The target was thioredoxin.

Target sequence: MAETGAEIQAVTDAEFESIVLKADRPVLVDFWAAWCGPCRMIAPIVEQLHGELGDKVTVMKMDIDENPATPISLGIASIPTVIIFKDGKPADRTVGYRPNMKGDLKAKLEALISPA

Starting nanobody, numbered sequentially along the chain: QVQLQESGGGLVQPGGSLRLSCAASGFKIIDHYIYWVRQAPEKGLEWVSTIFPGGGNVYYADSVKGRFTVSRDNAKNTLYLQMNSLKPEDAAQYYCAKFGKDSEFGFKLYRGQGTQVTVSS

All structures and outcomes here were computed rather than measured, and real binding may differ.

## Design 1: position 105

Changing phenylalanine 105 to tyrosine, in the binder's CDR3 loop, was predicted to be tolerated. Phe105 had rested against target Met41 and Tyr97, with a backbone hydrogen bond to the latter, whereas the tyrosine only grazed Pro38, Pro80 and Tyr97. The contacts did not explain why this loss cost so little. The starting nanobody remained the reference, the design on which replacements were made and judged.

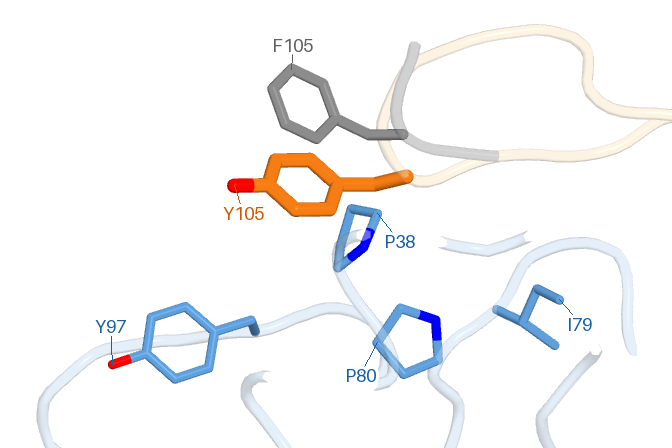
Phenylalanine 105 (gray) to tyrosine (orange), with the old binder overlaid on the new pose and target Pro38, Ile79, Pro80 and Tyr97 in blue. The close-ups each come from a single predicted structure, whose polar contacts are dashed; a bond that most other predictions lack is treated as absent in the text.

## Design 2: position 99

Phenylalanine 99 to arginine, in CDR3, underperformed severely in silico and was dropped. The ring had sat among target Trp35, Ile64, Ser78 and Ile79, and with arginine no reliable complex was predicted. A charged group was probably ill suited to this largely nonpolar patch.

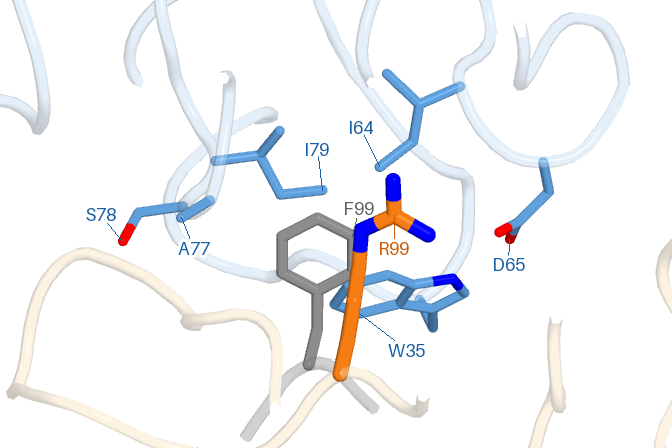
Phenylalanine 99 to arginine, near target Trp35, Ile64, Ser78 and Ile79.

## Design 3: position 107

The CDR3 replacement of phenylalanine 107 to valine was predicted to be damaging. Phe107 had covered target Trp35, Cys36, Pro38 and Ile79, pairing its backbone with that of Ile79. The variant could not be placed with confidence, perhaps because valine was too short to span this surface.

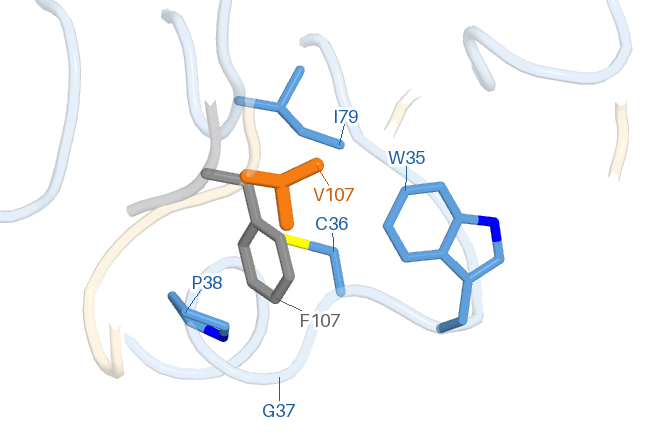
Phenylalanine 107 to valine, beside target Trp35, Cys36, Pro38 and Ile79.

## Design 4: position 99

With phenylalanine 99 to valine, the binder greatly underperformed the reference in silico. Its position on the target became uncertain. Valine is nonpolar but small, so hydrophobicity alone seemed insufficient to bridge target Trp35, Ile64 and Ile79.

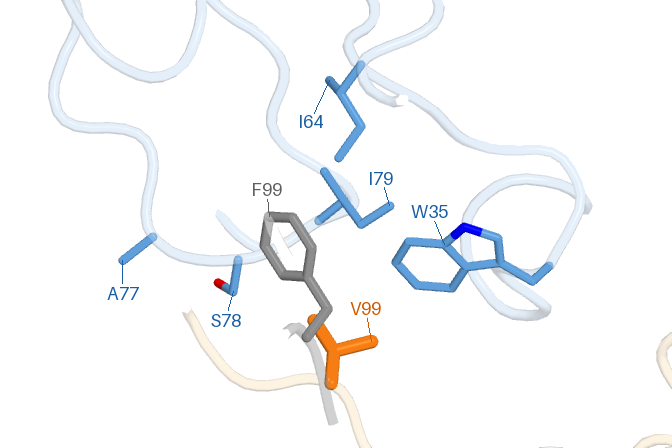
Phenylalanine 99 to valine, among target Trp35, Ile64 and Ile79.

## Design 5: position 109

Leucine 109 to isoleucine, in CDR3, was predicted to be highly damaging. Leu109 had leaned on target Ala77 and shared a backbone hydrogen bond with it, but its isomer gave no dependable binding geometry. Branching closer to the main chain may have disturbed that pairing.

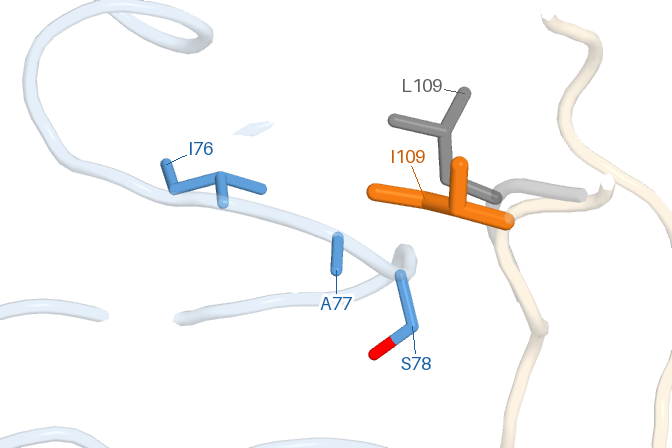
Leucine 109 to isoleucine, with the variant overlaid on the earlier pose beside target Ile76, Ala77 and Ser78.

## Design 6: positions 105 and 108

Two CDR3 replacements, phenylalanine 105 to valine and lysine 108 to tyrosine, together underperformed by a wide margin in silico. Phe105 had engaged target Met41 and Tyr97, while Lys108 had only brushed Ala77 and Ser78. No trustworthy complex emerged, and neither replacement could be blamed alone.

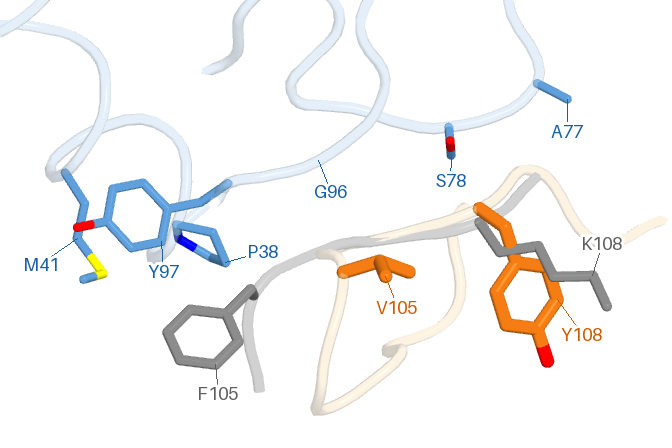
Phenylalanine 105 to valine and lysine 108 to tyrosine, with target Met41, Ala77, Ser78 and Tyr97.

## Design 7: positions 35 and 107

Tyrosine 35 to lysine in CDR1, combined with phenylalanine 107 to leucine, strongly outperformed the reference in silico. Binder Tyr35 had hydrogen bonded to target Asp65, whereas lysine formed a salt bridge with it and also touched Pro68. Leu107 kept the backbone bond and packing of Phe107, apart from target Pro38. Nearby, binder Phe105 lost its backbone bond to target Tyr97.

The new charge pair was a plausible source of the gain, although the replacements were not separated. Both were carried forward in the new reference.

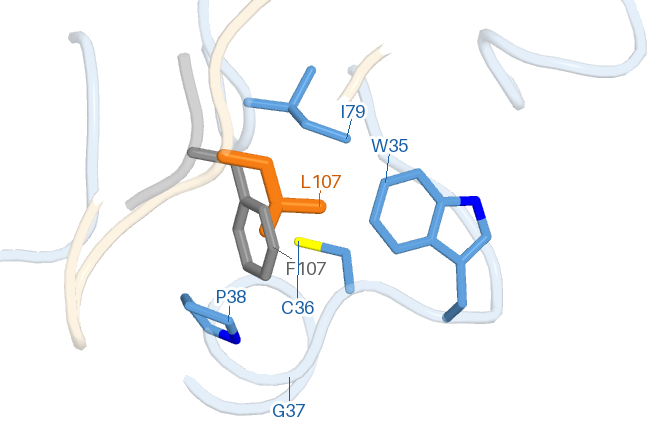
Phenylalanine 107 to leucine, against target Trp35, Cys36, Pro38 and Ile79.

## Design 8: position 107

Leucine 107 to tyrosine was predicted to be advantageous and entered the reference. The ring lay over target Trp35, Cys36 and Pro38, giving up packing against Ile79 but keeping the backbone bond to it. Binder Phe105 also recovered its bond to target Tyr97. A flat ring may have fitted the proline better and helped seat the loop.

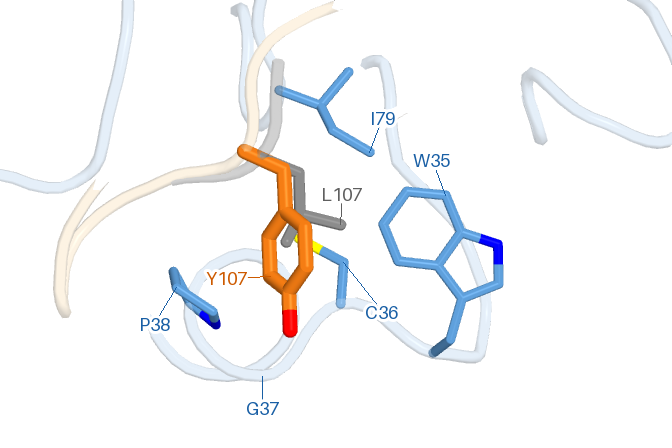
Leucine 107 to tyrosine, with target Trp35, Cys36, Pro38 and Ile79.

## Design 9: positions 34 and 35

Pairing isoleucine 34 to valine with lysine 35 to tyrosine, both in CDR1, was predicted to be severely damaging. Position 34 made no consistent target contact in either form, while the salt bridge to target Asp65 reverted to a hydrogen bond. This supported a preference for positive charge there, though an internal effect of Val34 could not be excluded.

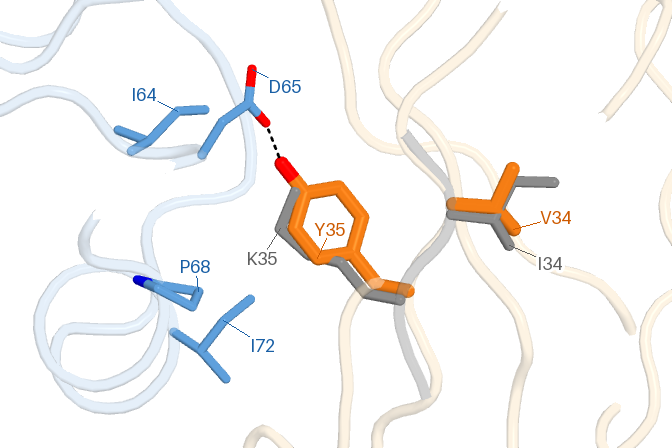
Isoleucine 34 to valine and lysine 35 to tyrosine, with target Ile64, Asp65 and Pro68.

## Design 10: position 107

The design carrying tyrosine 107 to tryptophan underperformed heavily in silico. Tryptophan still met target Trp35, Cys36 and Pro38 and kept the backbone bond to Ile79, so the contacts offered no explanation. The larger ring may have fitted only with strain.

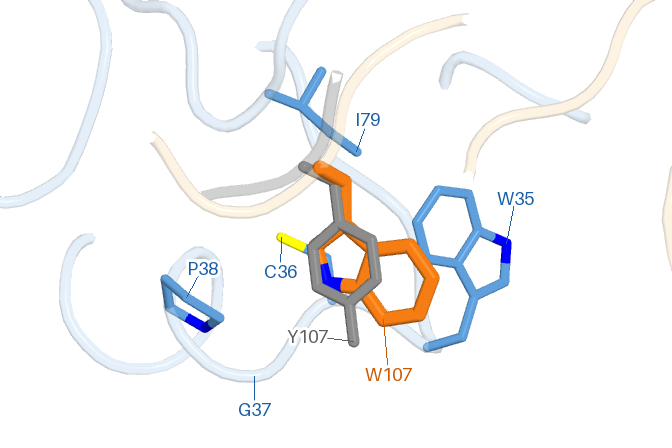
Tyrosine 107 to tryptophan, near target Trp35, Cys36, Pro38 and Ile79.

## Design 11: positions 104 and 107

Glutamate 104 to valine and tyrosine 107 to leucine, both in CDR3, were jointly predicted to be damaging. Either residue at 104 merely skimmed target Pro38. Leu107 traded packing on target Pro38 for Ile79, and binder Phe105 again lost its backbone bond. This mirrored design 8, suggesting that leucine could account for the decline.

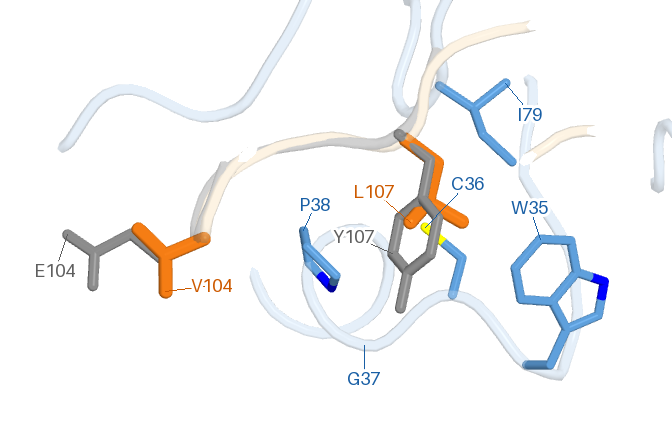
Glutamate 104 to valine and tyrosine 107 to leucine, with target Trp35, Pro38 and Ile79.

## Design 12: position 99

Phenylalanine 99 to leucine markedly underperformed in silico, falling far below the reference. Leucine reached target Trp35, Ile64 and Ile79 but no longer Ser78. Alongside the arginine and valine results, this suggested that the site needed the breadth of an aromatic ring.

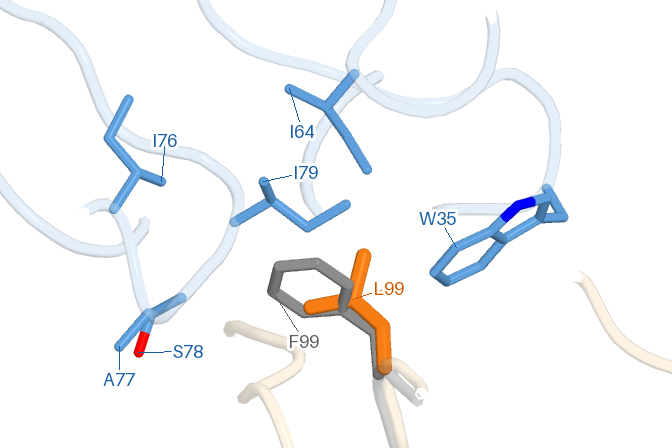
Phenylalanine 99 to leucine, among target Trp35, Ile64, Ser78 and Ile79.

## Design 13: position 50

In CDR2, threonine 50 to tryptophan was predicted to be very damaging. Threonine had made only glancing contact with target Pro68, and the variant had no convincing placement. There was probably too little room for so bulky a side chain.

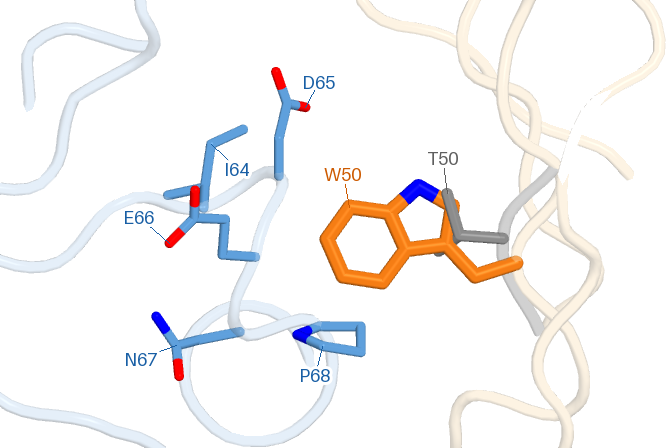
Threonine 50 to tryptophan, beside target Ile64, Asp65 and Pro68.

## Design 14: position 108

Lysine 108 to arginine performed about level with the reference in silico and was not retained. Both side chains only lightly touched target Ala77 and Ser78, as might be expected of a peripheral position that kept its charge.

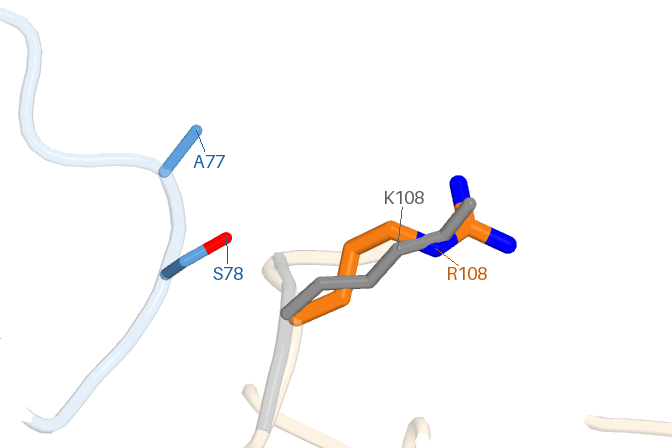
Lysine 108 to arginine, next to target Ala77 and Ser78.

## Design 15: position 105

Changing phenylalanine 105 to glutamate was predicted to be highly damaging. Both the packing against target Tyr97 and the backbone bond survived, leaving no lost contact to explain the result. Since tyrosine had been tolerated, an aromatic ring probably suited this spot better than a carboxylate, which is costly to remove from water.

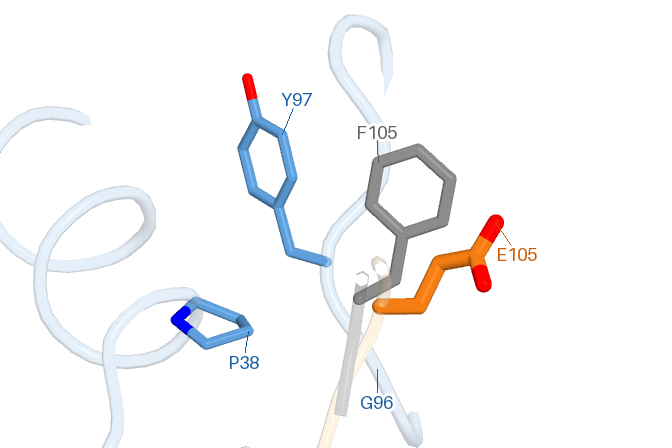
Phenylalanine 105 to glutamate, with target Pro38, Gly96 and Tyr97.

## Design 16: positions 33 and 109

Tyrosine 33 to asparagine in CDR1, together with leucine 109 to phenylalanine, underperformed in silico. Tyr33 had lain against target Trp35 and Asp65; asparagine instead hydrogen bonded to Asp65, which binder Phe52 now also touched. Phe109 preserved both interactions with target Ala77. Losing the ring beside target Trp35 may have mattered, but the two effects could not be separated.

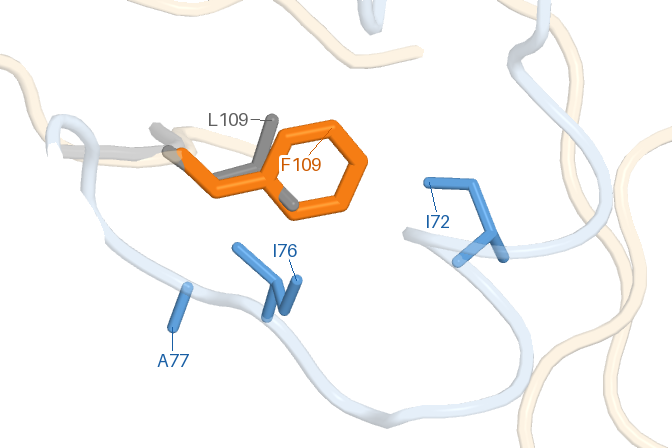
Leucine 109 to phenylalanine, near target Ile72, Ile76 and Ala77.

## Design 17: position 106

Glycine 106 to glutamate, in CDR3, outperformed the reference in silico and was kept. Glycine had scarcely reached target Pro38, Ile79 and Pro80. Glutamate hydrogen bonded to target Ser78 and rested against both Ser78 and Val95, so the gain probably came from engaging surface that glycine had left unused.

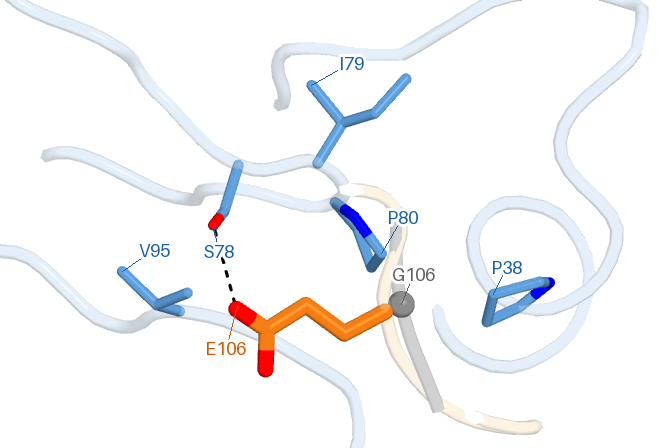
Glycine 106 to glutamate, with target Pro38, Ser78, Pro80 and Val95.

## The resulting nanobody

Design 17 was the best overall. It far outperformed the start in silico, with a confidently predicted interface and three differences in sequence: Lys35, Glu106 and Tyr107.

Final sequence: QVQLQESGGGLVQPGGSLRLSCAASGFKIIDHYIKWVRQAPEKGLEWVSTIFPGGGNVYYADSVKGRFTVSRDNAKNTLYLQMNSLKPEDAAQYYCAKFGKDSEFEYKLYRGQGTQVTVSS

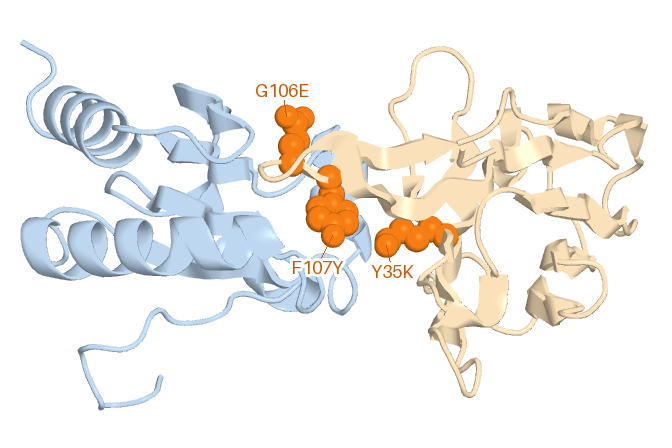
The whole final complex, with thioredoxin in pale blue, the binder in pale orange and side chains that differ from the start as orange spheres.

## What the predictions favored

The predictions favored a CDR3 that paired its backbone with the target: binder position 105 with Tyr97, 107 with Ile79, and 109 with Ala77. The preferred side chains were phenylalanine at 99 for the nonpolar patch around target Trp35 and Ile64, an aromatic ring at 105, tyrosine at 107 and leucine at 109. Glutamate at 106 added a polar contact with target Ser78.

Outside that loop, lysine at binder position 35 appeared to suit target Asp65, although it was never varied alone. Binder Tyr33 covered target Trp35 and Asp65. The untested framework residues Val37 and Trp47 supplied nonpolar packing around target Pro68, Ala69 and Ile72.

The predictions disfavored smaller or charged residues at binder position 99, glutamate at 105, valine or tryptophan at 107, isoleucine at 109 and tryptophan at 50. Overall, they favored closely fitted rings on the target's nonpolar surfaces, and charge where it met a polar partner.